# Shaping a minibinder against ACP synthase

The target is ACP synthase from Cyanophyceae, an enzyme that attaches a phosphopantetheine arm to acyl carrier protein. The site is a surface made mostly of beta strands, with many hydrophobic side chains and a few charged ones.

The target sequence, which may be a single domain, is: MKGILAVPDTPYIIGYGLEIVATAEMRTLIEQARGDFTIQYFRASERSIMSGIQHLAGRFCAKKAILKALGMELNRQAFWLDIEVQRLPTGEPSVVLHGQYRELANCLGIAKWLVSITHVADYAAASAIALL

Our starting minibinder has 92 residues: NNDTPEEKMEAIEELIKIVEKELDKVYEELGVKDPKIKKEMAKFKELLVKAAYKFLKRVGKKYGKKLIREAFKLVLKLAKKEYRRMHKKLKQ

The predicted pose of the binder on its target:
Amino acid sequence: MKGILAVPDTPYIIGYGLEIVATAEMRTLIEQARGDFTIQYFRASERSIMSGIQHLAGRFCAKKAILKALGMELNRQAFWLDIEVQRLPTGEPSVVLHGQYRELANCLGIAKWLVSITHVADYAAASAIALL
Amino acid sequence: NNDTPEEKMEAIEELIKIVEKELDKVYEELGVKDPKIKKEMAKFKELLVKAAYKFLKRVGKKYGKKLIREAFKLVLKLAKKEYRRMHKKLKQ
């Protein structure tokens, strides 16, 4: 079977996601969580360097885009700690998947991720593409 | 690949003009009247255009124009979908 093909529309792109998150949404989530919100959604590595609400909104937005790129539904039941958004020394975001999301990505043949985060006013957007 | 950085940037700039045009078409389609909603939709358009540009540039740092164009198709489809979704959310 050659080409298998031959699903030619996306031979290099396996999945994609785009999300928008308002900073106010993050504020609401933090207020509702009785002070434990960031621990439920972010690993220590994600919290220790950047604590501003706008930064958290961008990273949360990226986690949502990555889930969409994996073909998953967005809901509060997601295993948010299993999607780790890091910052390279260059300032670019990068992704480390853990647990079941790492296993899913391996089964899908995902070799690379490209992720970007953009801010305008009180909103963040994130784009994610999963590549063979 | 043989694409120069200048060729890739030219392609990206042309593709971003298409994103702007397509979001303008969606905006006209939505028939927005409320000034508060008009203001927020302008923010969403700026956000989505900048996000598309930043992302396509990141693709272009590692890959050629072919993958940039494939990524563009997906980015445009999702940008229009998110733009409509944000409008719907504002009306609720």

No affinity measurement stands behind anything here; the structures and the outcomes are all predictions. Each candidate makes one swap in the parent, the best design so far, and the swapped residue always belongs to the binder.

The binder meets the target through its second and third helices and the loop between them. Helix 2 runs from the target's D122 and Y123, past T118, to L114 and E92. Helix 3 lies along the target's I13, Y16, L18 and I20.

## Along the two helices

Is E82->D, on helix 3, a favourable change for binding the target? No, it is predicted to be unfavourable. The glutamate rests against the target's L18 and forms a salt bridge with its K68, despite lying near the like charge of its E19. With aspartate the binder adopts a different pose, in which D82 hydrogen bonds to the target's Y16, S116 and S127 and touches I129. The charge is unchanged, so the original arrangement may depend on glutamate's longer reach.

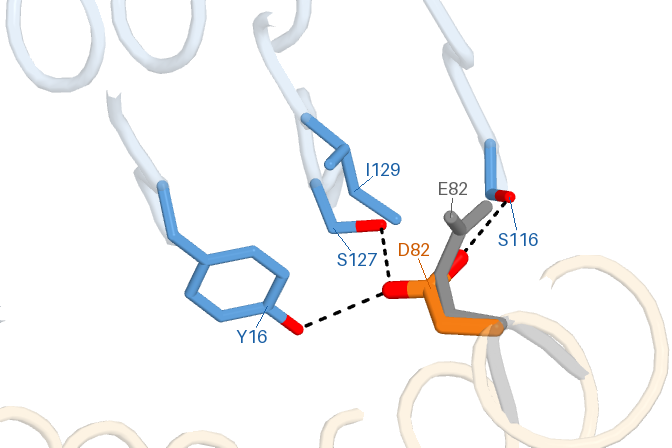
E82->D with the parent laid onto the new pose, showing the old side chain in gray, the new one in orange, and target residues Y16, S116, S127 and I129 in blue. Throughout, dashed lines are the polar contacts of just the one model drawn; only those that persist from model to model count as bonds in the text.

How about L67->S, at the other end of that helix: is it worth it? Probably not; binding is predicted to fall sharply. Leucine sits against the target's I13, whereas serine finds no lasting partner. The binder's K62 picks up the target's L114, but its A51 and V59 let go of T118 and L114 respectively. A small polar group seems a poor substitute for this hydrophobic contact.

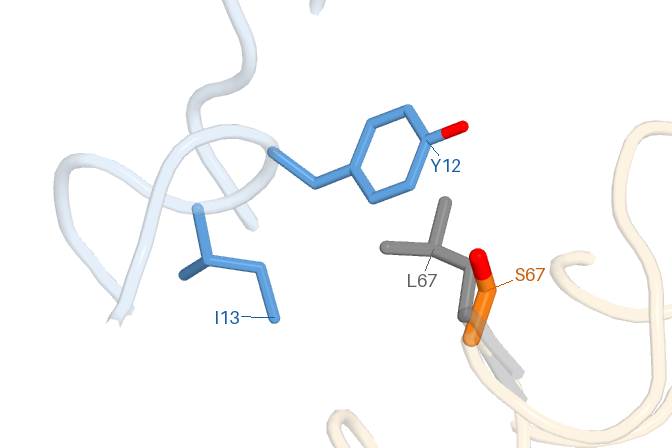
L67->S beside the target's Y12 and I13.

Does K54->P, on helix 2, help or harm? It harms predicted binding badly. The lysine donates a hydrogen bond to the backbone of the target's I117, while proline only grazes S116 and T118. The binder also loses the salt bridge from K61 to the target's E92 and the contact from Y63 to L114. Proline cannot replace the hydrogen bond, and it may distort the helix as well.

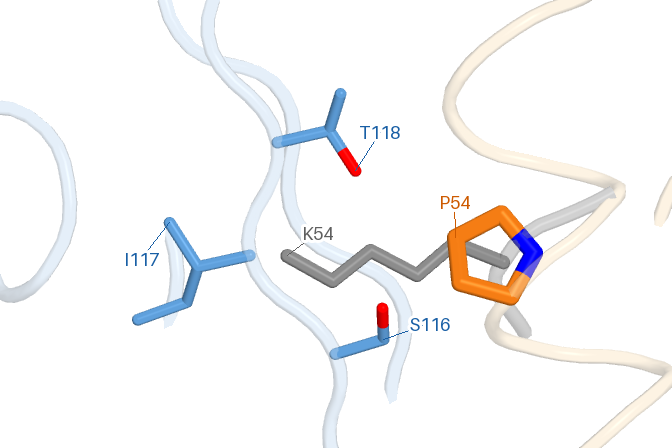
K54->P with the target's S116, I117 and T118.

Is L47->V an upgrade? No, it is a predicted downgrade. Leucine nestles among the target's I20, T118, H119, V120, A124 and A125, whereas valine reaches only I20, V120 and Y123. The binder's K50 gains the target's V120, but its K43 and A51 come away from A121 and T118. Valine is hydrophobic too, yet it appears too short to fill this space.

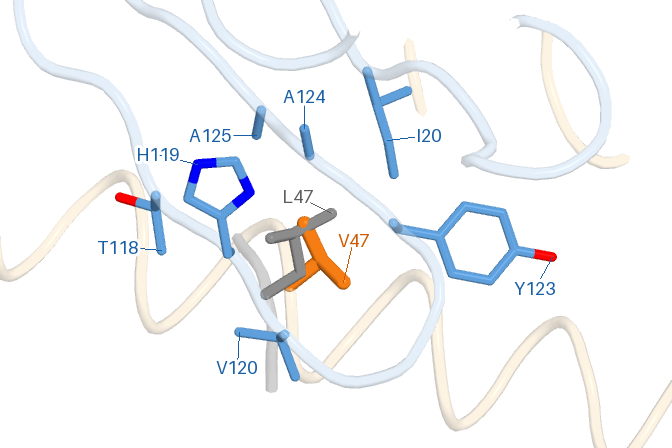
L47->V among the target's I20, T118, H119, V120, Y123, A124 and A125.

Could you say whether L67->A is a favourable change? It is strongly unfavourable in the prediction. With the leucine that meets the target's I13 cut back to a methyl group, the binder cannot be placed reliably, so there are no new contacts to interpret. Since alanine and serine both do poorly, the likely problem is the loss of hydrophobic bulk, beyond any effect of polarity.

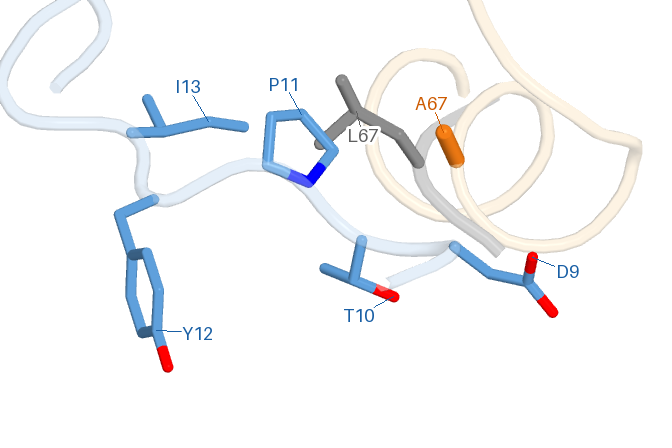
L67->A near the target's D9, T10, P11, Y12 and I13.

## The alanines of helix 3

Suppose we make A79->Y. Is it worth it? Probably not, as a large drop in binding is expected. Alanine just brushes the target's L18. Tyrosine instead meets P11 and I13 in a shifted pose, and the binder loses contacts from K43 to the target's A121 and from L47 to T118 and H119. The ring may be too large to fit without moving the binder.

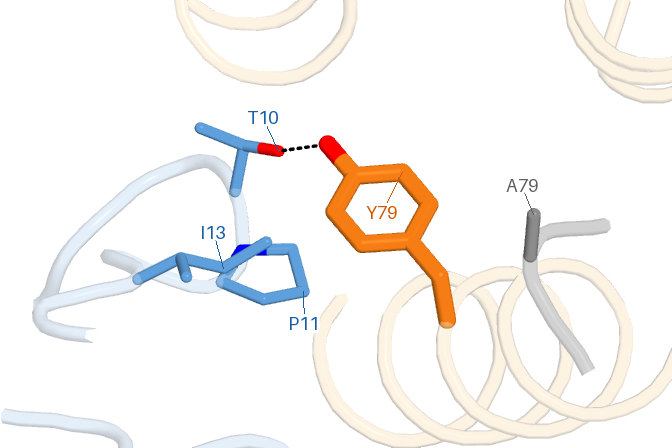
A79->Y with the target's T10, P11 and I13, the parent laid onto the new pose.

Plainly, does A71->F help or harm? It is predicted to do a great deal of harm. Alanine lies at the edge of contact with the target's I13 and I129, and phenylalanine presses against both, along with L131. The binder's K54 also settles against the target's I117. Yet its A51 loses T118, and its V59 and Y63 lose L114, which suggests that the ring props other parts of the interface apart.

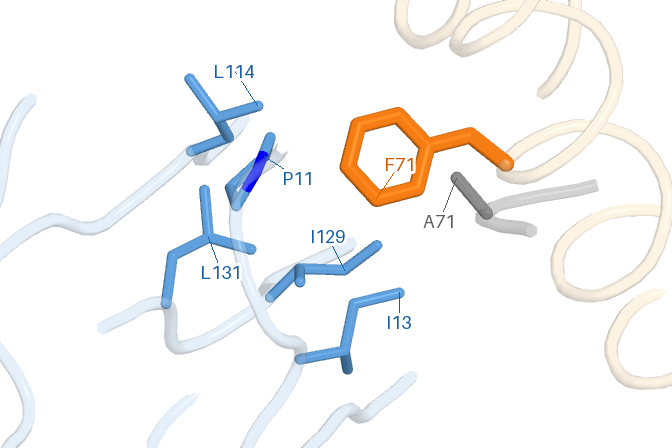
A71->F among the target's P11, I13, L114, I129 and L131.

Going smaller, is A71->G an upgrade? No, it is computed to be a downgrade, though a milder one. Glycine keeps only a faint touch on the target's I13, and the binder's A51 again loses T118. Alanine may suit this position because it supports the helix better than glycine while taking up little room.

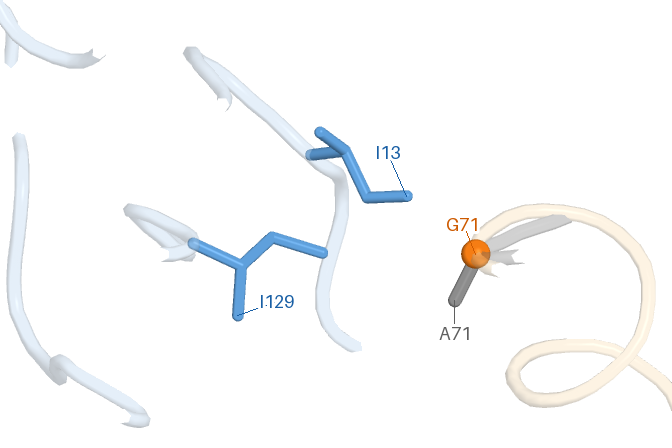
A71->G beside the target's I13 and I129.

## Around the target's I20 and Y123

Would F44->L, on helix 2, be a favourable change? Yes, the prediction is favourable. Phenylalanine contacts the target's Y123; leucine keeps that contact and adds I20, while the binder's M86 now reaches Y123 too. The smaller, branched side chain may let both helices settle around this hydrophobic patch. This candidate becomes the parent, and L44 is carried forward.

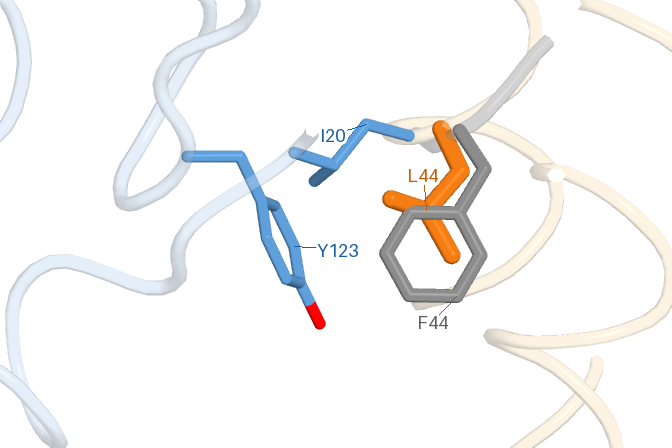
F44->L with the target's I20 and Y123.

Is E40->F worth making? Probably not; modelled binding falls steeply. The glutamate lies near the target's D122, a like charge, but it also hydrogen bonds to Y123. With phenylalanine, no dependable pose emerges. Keeping a polar partner for that tyrosine may matter more than relieving the repulsion, though there are no new contacts to confirm it.

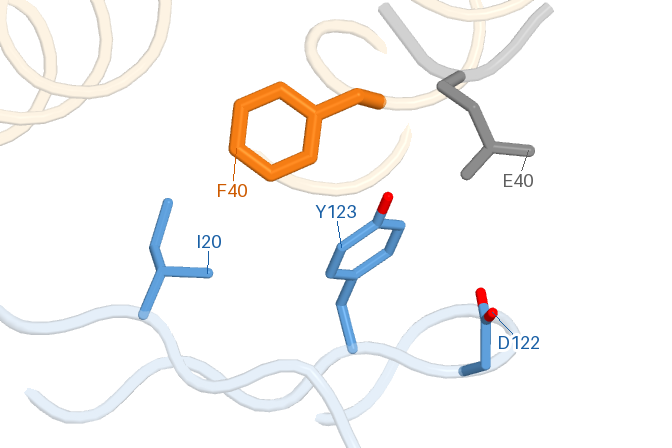
E40->F laid onto the parent's pose, with the target's I20, D122 and Y123.

Will M86->K help or harm? It harms, and the predicted loss is large. In the parent, methionine lies against the target's I20 and Y123. Lysine has a similar length but ends in a charge, and the binder's placement becomes uncertain. A plausible reason is the cost of pulling that charge out of water and onto a hydrophobic patch.

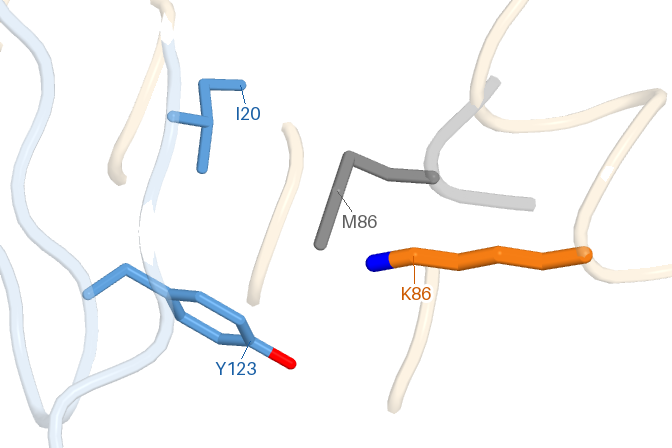
M86->K laid onto the parent's pose, with the target's I20 and Y123.

## Across the face of the strands

Is V75->A, on helix 3, an upgrade? No, a major downgrade is predicted. Valine leans on the target's Y16 in the parent. With alanine the binder sits differently, and the new side chain merely skims the target's S116, S127 and I129. Valine's bulk may help to hold this helix in position.

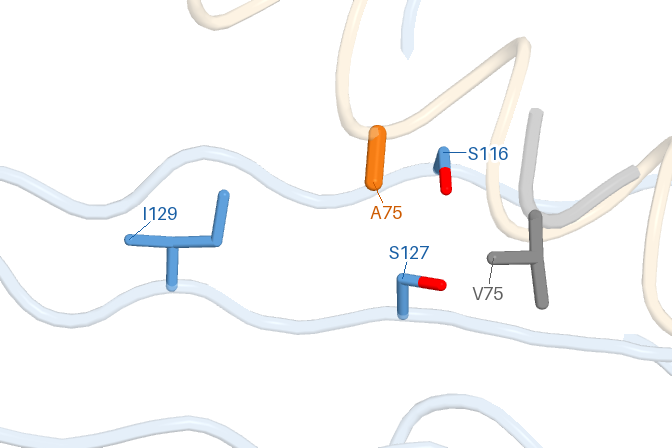
V75->A with the target's S116, S127 and I129, the parent laid onto the new pose.

Would you call L48->W, on helix 2, favourable for binding? The prediction says it is unfavourable. Leucine touches the target's I20, and tryptophan spreads over L18, I20 and A125, while the binder's F55 gains S116. However, the binder's L44 loses I20, and its L47 loses H119 and A124. The large ring seems to make its contacts at its neighbours' expense.

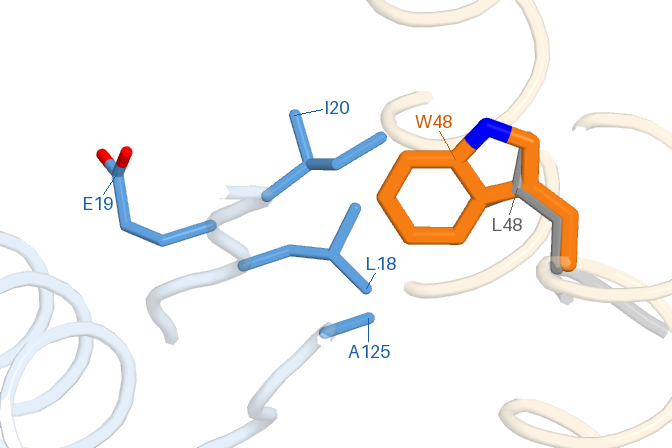
L48->W with the target's L18, E19, I20 and A125.

Think about K54->L. Is it worth it? Probably not; binding is expected to be much weaker. The hydrogen bond to the backbone of the target's I117 disappears, leaving only a glancing contact with T118. Leucine is comfortable in a helix, so helix distortion is unlikely to explain both this result and the one for proline. What they share is the missing hydrogen bond.

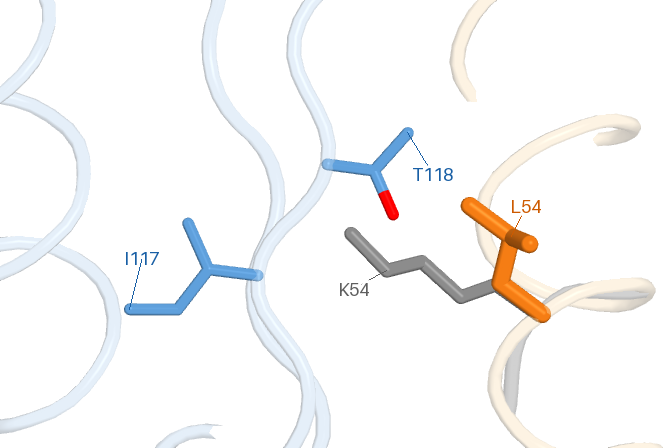
K54->L beside the target's I117 and T118.

Does L47->Y help the binder or harm it? Severe harm is predicted. The parent's leucine is surrounded by the target's I20, T118, H119, V120, Y123, A124 and A125, and with tyrosine there is no trustworthy pose. If valine is too short, tyrosine is probably too bulky or too polar at its tip, which points to a space closely matched to leucine.

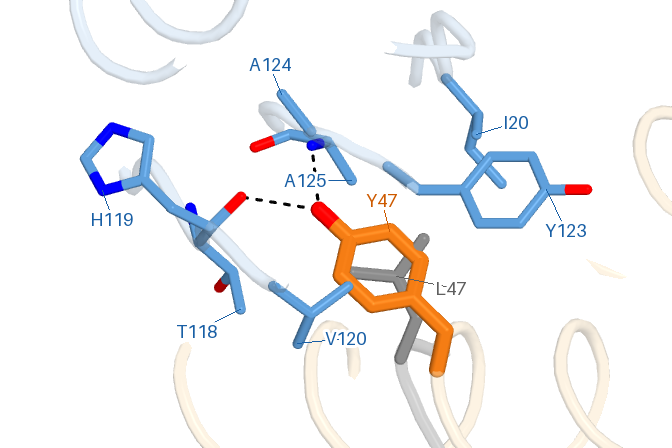
L47->Y among the target's I20, T118, H119, V120, Y123, A124 and A125.

Next door, is E46->V an upgrade? No, it is more of a sidegrade, with predicted binding about the same. Glutamate and valine both rest on the target's V120, so the contact seems to need only some hydrocarbon, with the charge mattering little. The parent keeps E46.

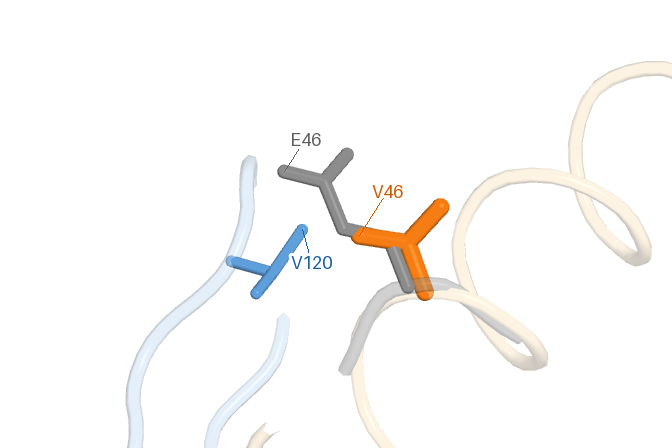
E46->V against the target's V120.

Back on helix 3, is A79->H a favourable change? No, it is modelled as unfavourable. Histidine turns alanine's light touch on the target's L18 into a full contact, and the binder's E82 is no longer close to the like-charged E19. But the binder's L44 loses the target's I20. A rigid, polar ring may sit awkwardly against a leucine.

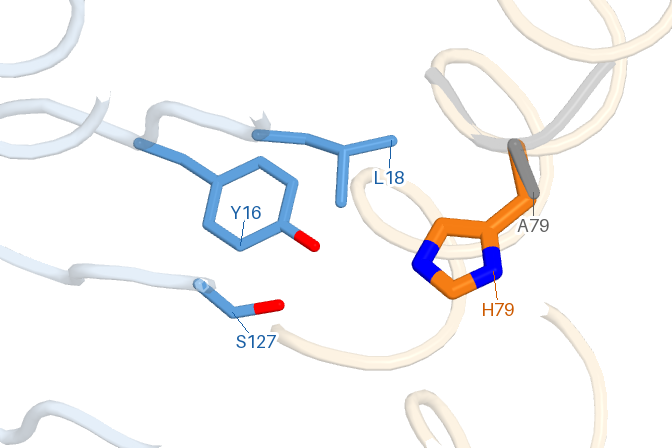
A79->H with the target's Y16, L18 and S127.

And is A79->I worth it? Probably, yes: a gain in binding is predicted. Isoleucine also makes full contact with the target's L18, with no losses elsewhere, and the binder's R58 gains the target's L114. Set beside tyrosine and histidine, this suggests room for more than a methyl group, provided the addition is compact and aliphatic. The new parent carries both L44 and I79.

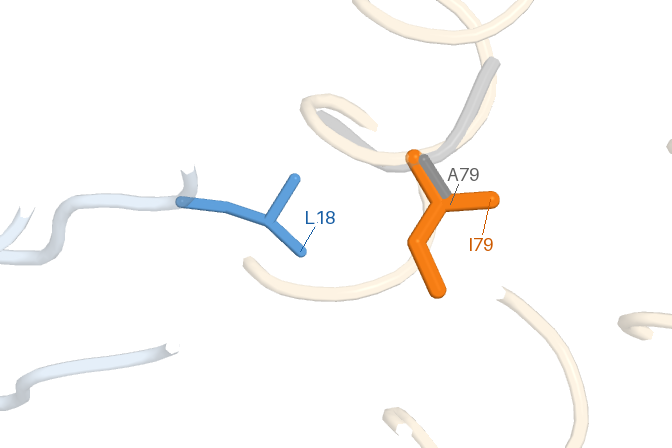
A79->I against the target's L18.

## The loop between the helices

Does K62->F help or harm? It helps, according to the prediction. The lysine sits close to the target's K112, positive against positive. Phenylalanine removes that pairing and lies against K112 and L114, although the binder's F55 and R58 give up their own contacts with L114. Relief of repulsion and new hydrophobic packing may both contribute, and this swap cannot separate them. F62 is kept.

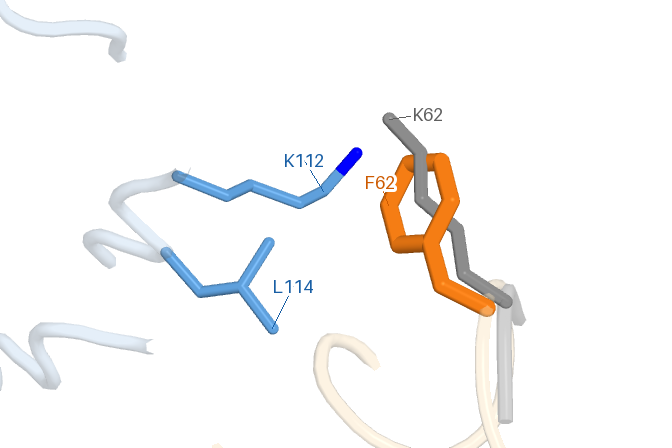
K62->F with the target's K112 and L114.

## The whole interface

The best design of the series combines F44->L, A79->I and K62->F. Its predicted binding is far better than that of the starting design, and its interface is modelled with confidence.

Its sequence is: NNDTPEEKMEAIEELIKIVEKELDKVYEELGVKDPKIKKEMAKLKELLVKAAYKFLKRVGKFYGKKLIREAFKLVLKLIKKEYRRMHKKLKQ

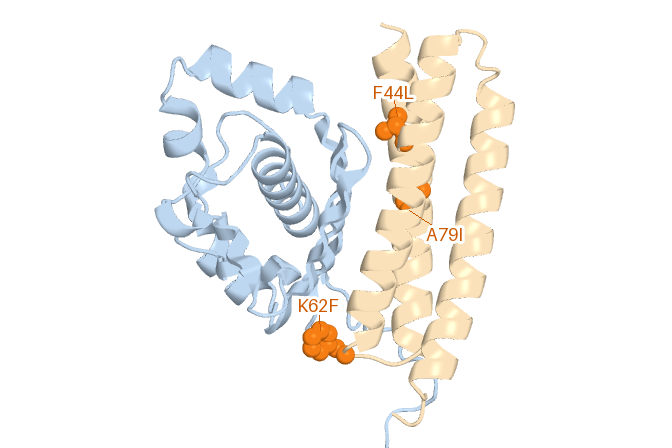
The final complex, with the target in pale blue, the binder in pale orange, and the side chains from F44->L, A79->I and K62->F as orange spheres.

So what does this target want from a binder? The predictions favor hydrophobic side chains of well-matched size across its strands. On helix 2, that means leucines at 44, 47 and 48 around the target's I20, with L47 the most enclosed. On helix 3, it means L67 against the target's I13, V75 near Y16, I79 on L18, and M86 on I20 and Y123, with a small alanine at 71. In the loop, they favor phenylalanine over lysine at 62, beside the target's K112 and L114.

They also favor keeping the hydrogen bonds from the binder's K54 to the target's I117 backbone and from E40 to Y123, along with the full length of glutamate at 82. Salt bridges from the binder's K43 to the target's D122, from R58 and K61 to E92, and from K89 to E25 appear in the final model, though no swap tests them. Binder position 46 accepts either glutamate or valine.

The predictions argue against shrinking the binder's side chains at 47, 67 or 75, and against glycine at 71, proline or leucine at 54, and lysine at 86. They also discourage the rings tried at 40, 47, 48, 71 and 79. A larger side chain here often gains contacts while its neighbours lose theirs, so judge each swap by what happens across the whole interface.